Editing a minibinder against a Hint domain-containing protein

The target was a Hedgehog/Intein (Hint) domain-containing protein from Roseobacteraceae, possibly just one domain of it. Its binding site ran across several beta strands and neighboring loops, mixing exposed backbone, hydrophobic side chains and arginines.

Target sequence: MSETGAAFDKNAAMDQVCVGNGTDERFLFAAQAPGGVRVLHLLAPGEVLCSDGTEAGRGVVSVYETADALEGCSRLVATGRTEALLRYVDFDRCAWTSNS

The 87-residue starting binder: QIRLRKYRAVLPIYLKLSELLADDYSTGFPIKTENGTVIVIIEKVDENTINVVVIFIKNGQIVEWAEQEFPISEDEEIEIIFDEEEQ

Predicted complex (target, then binder):
Amino acid sequence: MSETGAAFDKNAAMDQVCVGNGTDERFLFAAQAPGGVRVLHLLAPGEVLCSDGTEAGRGVVSVYETADALEGCSRLVATGRTEALLRYVDFDRCAWTSNS
Amino acid sequence: QIRLRKYRAVLPIYLKLSELLADDYSTGFPIKTENGTVIVIIEKVDENTINVVVIFIKNGQIVEWAEQEFPISEDEEIEIIFDEEEQ
Repeated sequence: MSETGAAFDKNAAMDQVCVGNGTDERFLFAAQAPGGVRVLHLLAPGEVLCSDGTEAGRGVVSVYETADALEGCSRLVATGRTEALLRYVDFDRCAWTSNS
Repeated sequence: QIRLRKYRAVLPIYLKLSELLADDYSTGFPIKTENGTVIVIIEKVDENTINVVVIFIKNGQIVEWAEQEFPISEDEEIEIIFDEEEQ
């Protein structure tokens, strides 16, 4: 049970960090690669949001329940990887593909 | 019941070891503030150690990335404390 969902490749471009919506609901997602800018987008189920950076390392992805929410969930993601949200229970209570 | 209490956030944040030991969920969250976004990430390093990462994002750019490891003990709650008003 430690695999990613089948809908998302784990790979991204070398300096890129991506986040995917592996749930059946729409949420606001954010991604930021090292040396990159924070990008935000509402993602439908199965959609992916990417941030392009300038160096290898770990970036950060986030999810917010609504566009107006002040808090949510976040996860560190190595460059070249895509992280997927599998479940949003509550702020700071989310399941991600890397949670194993 | 296990609690770790060493730091405070501007908003009180309490972490329980039972949640950290249950691998179904990660602990990490963003907080939108007037001065930007603060992101707190807590990683389990091993059975006795966590790593806490605090990231400050201003105008869409990471302006600070701080990390610190903390030991885990049964009788402590972790409080994460930061103060954006005092810099």

Nothing was measured in a lab: every structure and every effect described here was computed.

The first mutant was E19R/Y25R/V53I/Q61K. Y25 had rested against the target's V89, R93, C94 and A95, while V53 and Q61 only grazed the target and E19 had no lasting contact. Predicted binding was unchanged, so the starting design stayed. R25 found no steady partner and K61 settled against the target's V37. The tyrosine's packing was apparently dispensable.

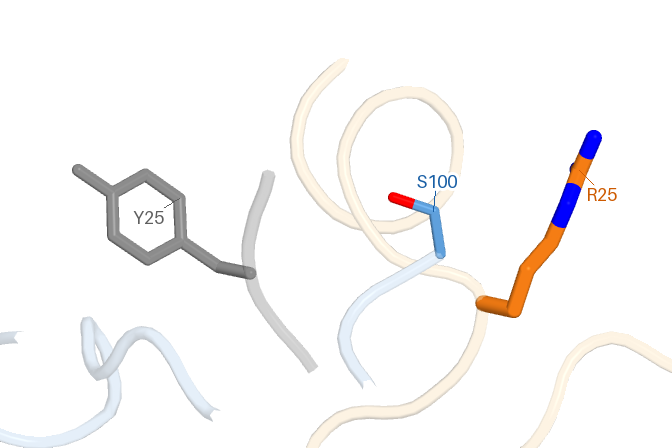
Y25R near target S100, with the old binder laid onto the new pose (old side chain gray, new orange, target residues blue). In every panel, a dashed line is a polar contact in that particular model; the description keeps to bonds found in a majority of the models.

G28H/I41L/I57E/E67V altered four interface positions. On the target, G28 had paired backbones with S74, I41 had covered S74, R75 and L76, I57 had leaned on R38, and E67 had formed a salt bridge with R58. The combination was expected to reduce affinity. E57 gained a salt bridge with R38, but V67 lost the one with R58, L41 kept only S74, and the pose shifted. H28 no longer paired backbones with S74, perhaps because a ring fits poorly where glycine let the strands meet.

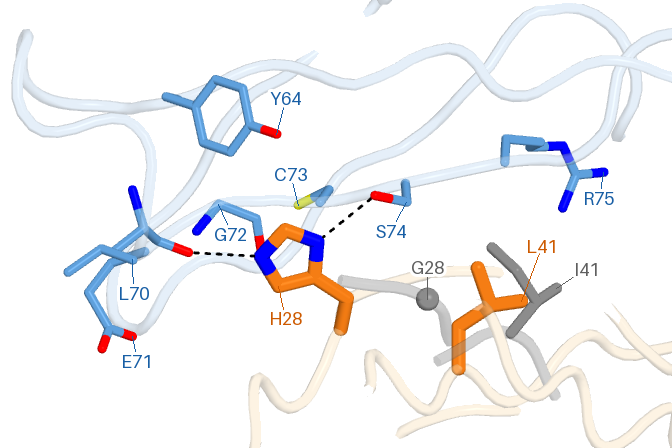
G28H and I41L beside the target's Y64 and L70 through R75.

Next came R3P/K6R/S26Q/Q61L. S26 had hydrogen-bonded to the target's C94 and W96, Q61 had brushed the target near V37, and R3 and K6 lay clear of it. Predicted binding improved, making this the best design so far and the base for further edits. Q26 lay along the target's R75 and L76, hydrogen-bonding with both, and L61 packed against V37. Binder D24 also picked up a salt bridge with R75. Glutamine's longer reach plausibly helped, though no edit was tested alone.

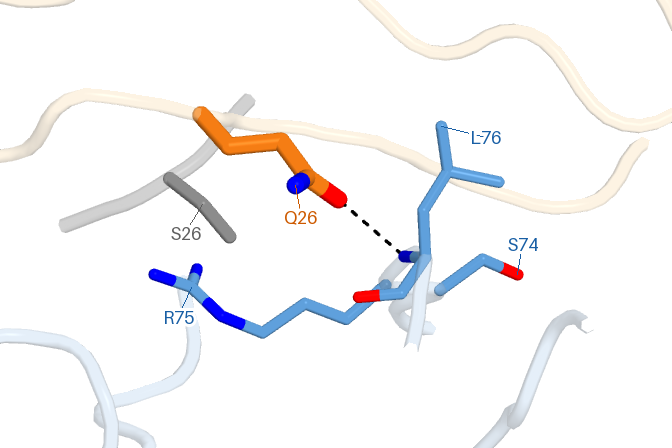
S26Q with target S74, R75 and L76, the old binder laid onto the new pose.

D24Y/I41M/G60E/I62Y removed that salt bridge and replaced I41 over the target's L76. It also changed G60, whose backbone bonded to the target's Q32 and R38, and I62, which sat against Q32. The result was computed to be strongly unfavorable, with no reliable bound structure. Glycine can adopt backbone angles that are hard for other residues, so the loop at 60 may have suffered.

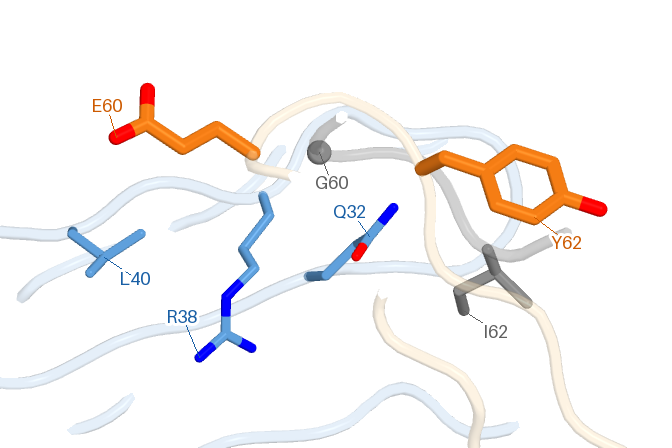
G60E and I62Y near the target's Q32, R38 and L40.

In P30Y/K32L/I62H, the old proline had touched the target's Y64, G72 and C73, the lysine its L70, and the isoleucine its Q32. Predicted binding was reduced. Yet Y30 spread over S62, Y64, E71 and G72 and paired backbones with G72, L32 held on to L70, and H62 hydrogen-bonded to Q32. Binder L61 slipped off V37, but the contacts offered no clear explanation.

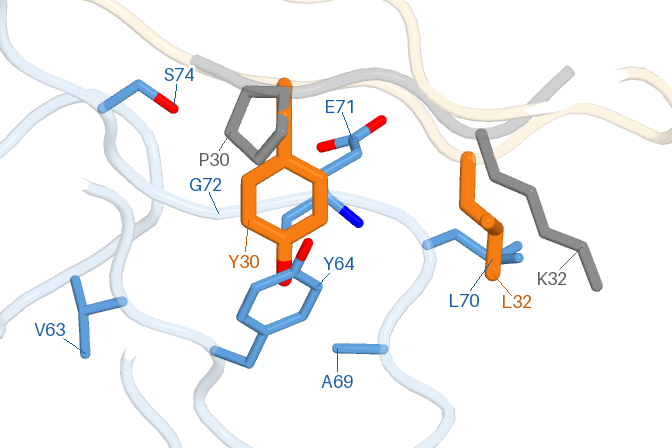
P30Y and K32L beside target Y64, L70, E71 and G72.

L20A/E43P/I62R replaced an outlying leucine, a glutamate bridged to the target's R58, and the isoleucine on Q32. These edits were expected to reduce affinity sharply, and no convincing complex emerged. Proline both removes the charge and tends to disrupt a strand, while arginine adds positive charge near an arginine-rich surface. Either could have contributed.

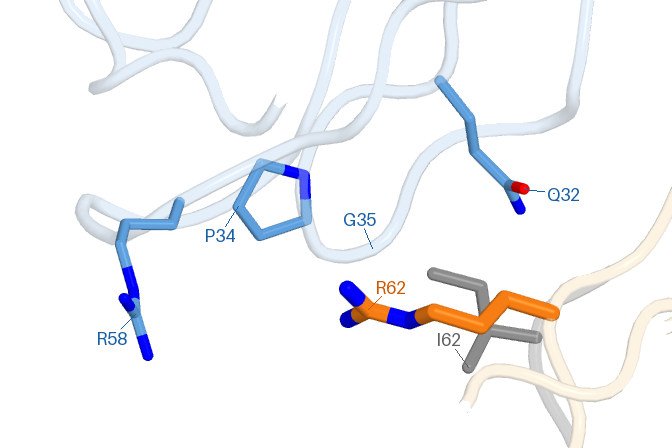
I62R near the target's Q32, P34, G35 and R58.

L20Y/E43Q/I55N revisited L20 and the E43 salt bridge, and also changed I55, which packed against the target's V60. Predicted binding fell steeply, again leaving no trustworthy pose. Glutamine keeps glutamate's shape without its charge, and asparagine is a poor partner for valine, so the mutant probably weakened electrostatic and hydrophobic contacts together.

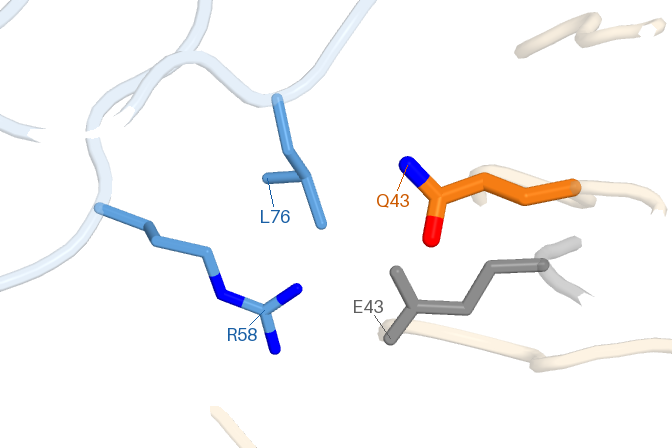
E43Q with target R58 and L76.

Before Y25Q/F29L/L61Q, Y25 lay against the target's R75, F29 skimmed G72 through S74, and L61 covered V37. The edits were computed to be neutral and were not kept. All three new residues made glancing contact at most. Since restoring Q61 had no evident cost, Q26 looked the likelier source of the earlier gain.

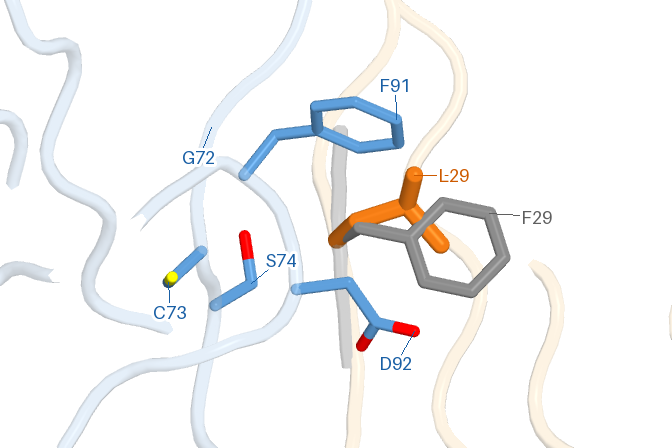
F29L among the target's G72, C73, S74, F91 and D92.

D23P/D24G/P30A changed an aspartate that grazed the target's N99, another that bridged to R75 and touched N99, and the proline on Y64, G72 and C73. This mutant was expected to enhance affinity and became the best design so far. The salt bridge disappeared, but A30 paired backbones with G72, and binder Y25 and Q26 both hydrogen-bonded with N99. Unlike proline, alanine has a backbone NH to donate, which probably improved the strand pairing. The edits at 23 and 24 may also have helped by reshaping the adjacent chain.

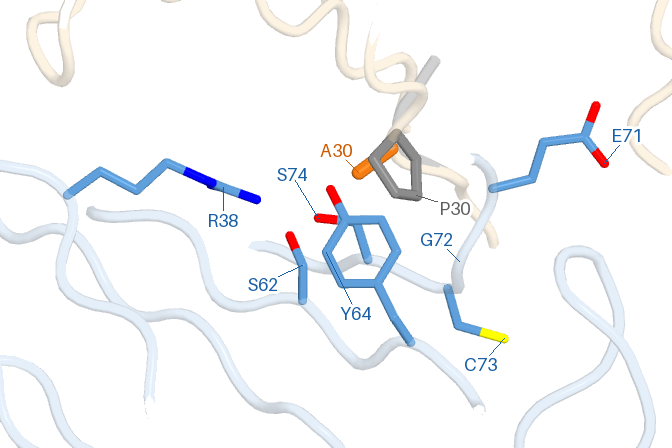
P30A facing target S62, Y64 and E71 through S74.

E19I/L21K/Y25E/T37V was built on that design. Y25 now packed on the target's N99 and bonded to its backbone, E19 and T37 made only fleeting contacts, and L21 had no steady partner. Predicted binding did not move, and the edits were set aside. E25 still touched N99 without the hydrogen bond, suggesting that this bond was optional.

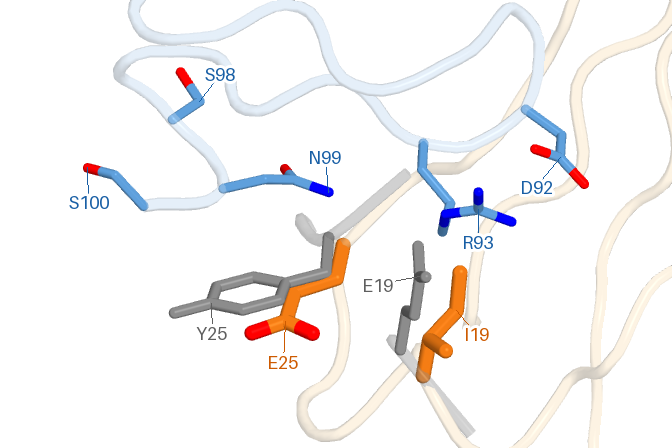
Y25E and E19I near the target's D92, R93, S98, N99 and S100.

L4I/Y25D/T37V again replaced the tyrosine on the target's N99 and the threonine skimming R38 and Y64, along with the distant L4. No change in affinity was expected, and the best design so far stood. D25 only brushed S98 through S100. Position 25 had now tolerated positive, neutral and negative residues, so its side chain seemed to matter little.

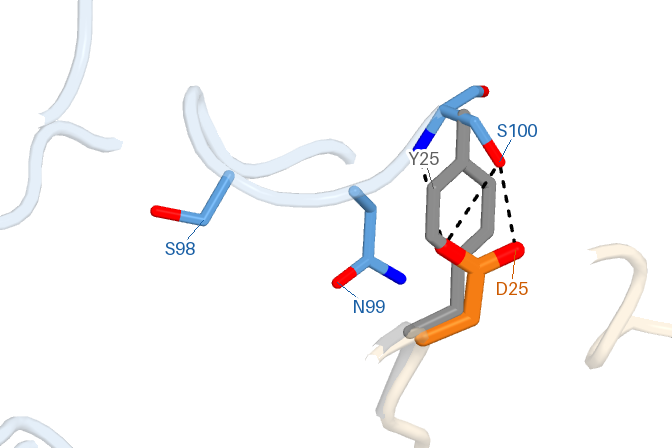
Y25D beside target S98, N99 and S100.

E19N/F29Y/A30F/K32Y changed the peripheral E19 and three strand residues. On the target, F29 had packed on F91, A30 had paired with G72, and K32 had touched Y64 and L70 while bonding to the backbones of A69 and L70. The set was computed to be highly unfavorable. F30 kept the G72 pairing and, like Y30 earlier, spread across S62, Y64 and E71. Y32 held L70 but lost Y64 and A69. Large rings may have crowded this stretch, and the lysine may have been missed.

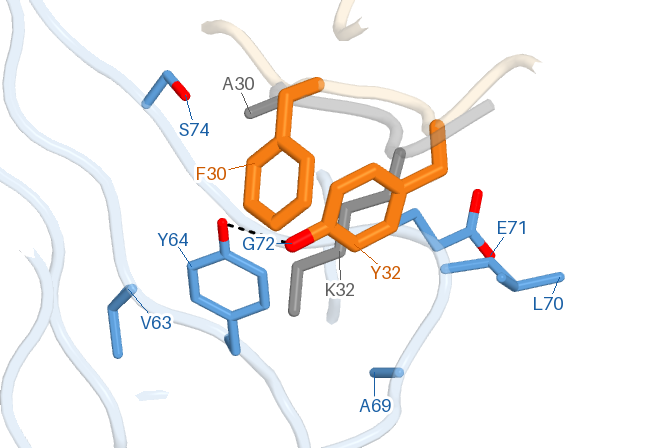
A30F and K32Y with the target's Y64, A69, L70, E71 and G72.

A30P/A66V/I81D put proline back at the position paired with the target's G72 and changed two residues away from the interface. Predicted binding was reduced. P30 packed against S62, Y64, G72 and C73 but lost the backbone bond, and binder F29 moved from F91 to D92. This supported a role for the NH at position 30, although the other edits could have affected the binder's fold.

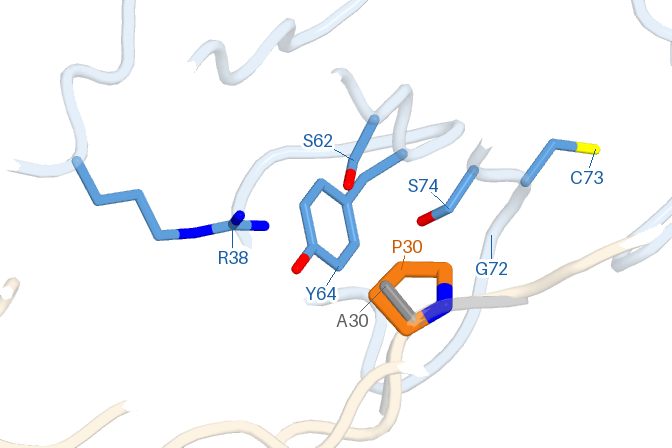
A30P facing target S62, Y64, G72 and C73.

G28F/A30R/L61Y/E67D replaced both small residues paired with the target's S74 and G72, the leucine on V37, and a glutamate bridged to R58. A large loss of affinity was expected, and the binder found no dependable placement. Bulk at 28 and 30 could have pushed the strands apart, and the shorter aspartate might not have reached R58.

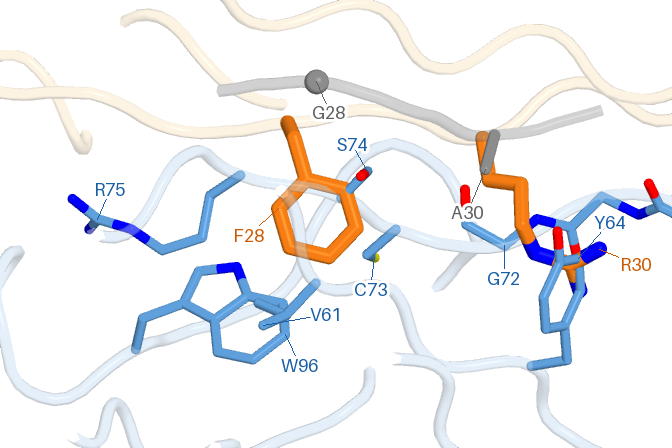
A30R and G28F near the target's Y64 and L70 through R75, with the mutant laid onto the earlier design's pose.

In Y25E/Q26E/A30P/I41V, the old residues had engaged the target at N99 (Y25 and Q26), G72 (A30), R75 and L76 (Q26 and I41), and S74 (I41). Predicted binding was greatly reduced. Y25 and Q26's hydrogen bonds with N99 vanished, P30 again lacked the G72 pairing, and V41 reached only L76. Y25E had been tolerated before, so the other three edits were the likelier causes.

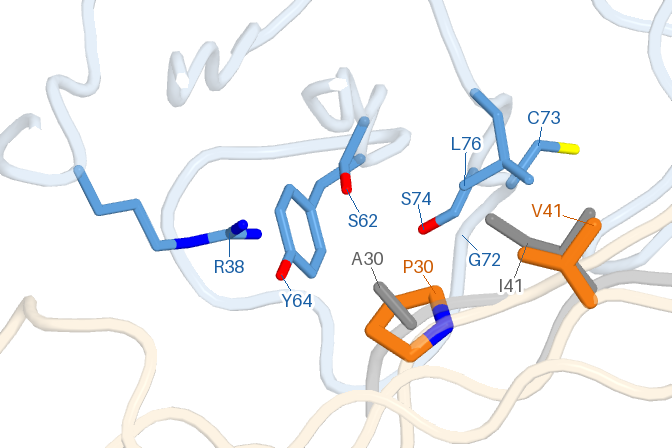
A30P and I41V with target Y64, G72, C73, S74 and L76.

A30N/I55L/I57T changed the alanine paired with the target's G72 and the isoleucines on V60 and R38. It was computed to be very unfavorable. N30 kept the pairing and added hydrogen bonds to Y64 and S74, L55 stayed on V60, and T57 lost R38. The lost packing may have mattered, or the new bonds may not have repaid the cost of burying a polar side chain.

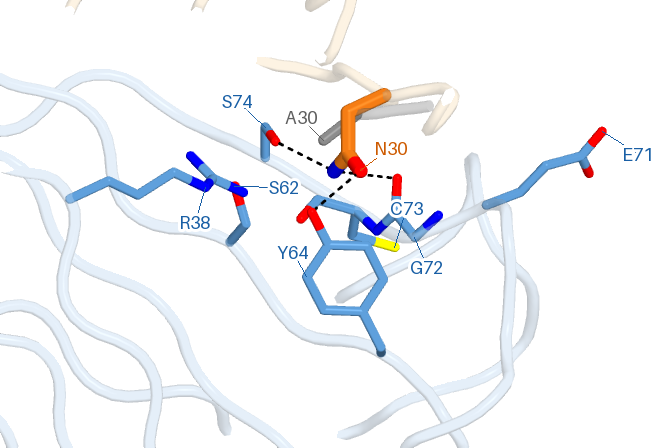
A30N among the target's S62, Y64, G72 and S74.

The best design overall carried R3P/K6R/D23P/D24G/S26Q/P30A/Q61L. Its predicted binding was far better than that of the start, and its interface was modelled with confidence.

Final sequence: QIPLRRYRAVLPIYLKLSELLAPGYQTGFAIKTENGTVIVIIEKVDENTINVVVIFIKNGLIVEWAEQEFPISEDEEIEIIFDEEEQ

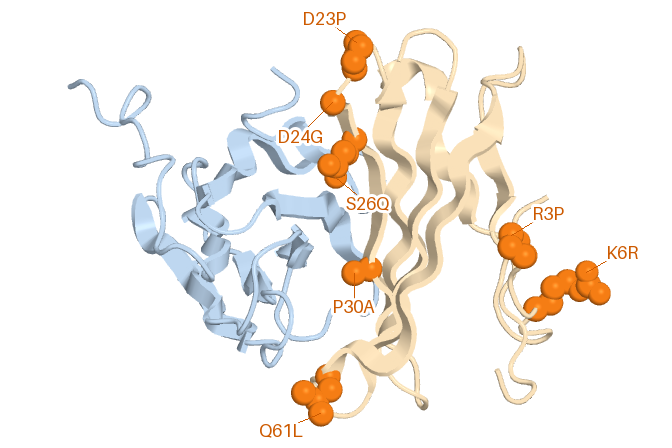
The final complex, with the target pale blue, the binder pale orange and the changed side chains as orange spheres.

The predictions favored a binder strand paired with the target's S74, G72 and L70 through binder positions 28, 30 and 32. That meant glycine at 28, a small residue with a free backbone NH at 30, and lysine at 32, with glutamine at 26 reaching the target's R75, L76 and N99. Around that strand, the best design kept hydrophobic side chains on the target's V60 (I39 and I55), L76 (I41 and W65), R38 (I57) and Q32 (I62). Its E43 and E67 met the target's R58, and its G60 bonded to Q32 and R38. Positions 25 and 61 looked tolerant.

Because edits came in groups, these preferences remained inferences. The predictions argued against bulk at 28, against proline or anything larger than alanine at 30, against disturbing I41 or the loop at 60 and the nearby I62, and against giving up either glutamate at R58. Extra contacts alone did not assure better predicted binding.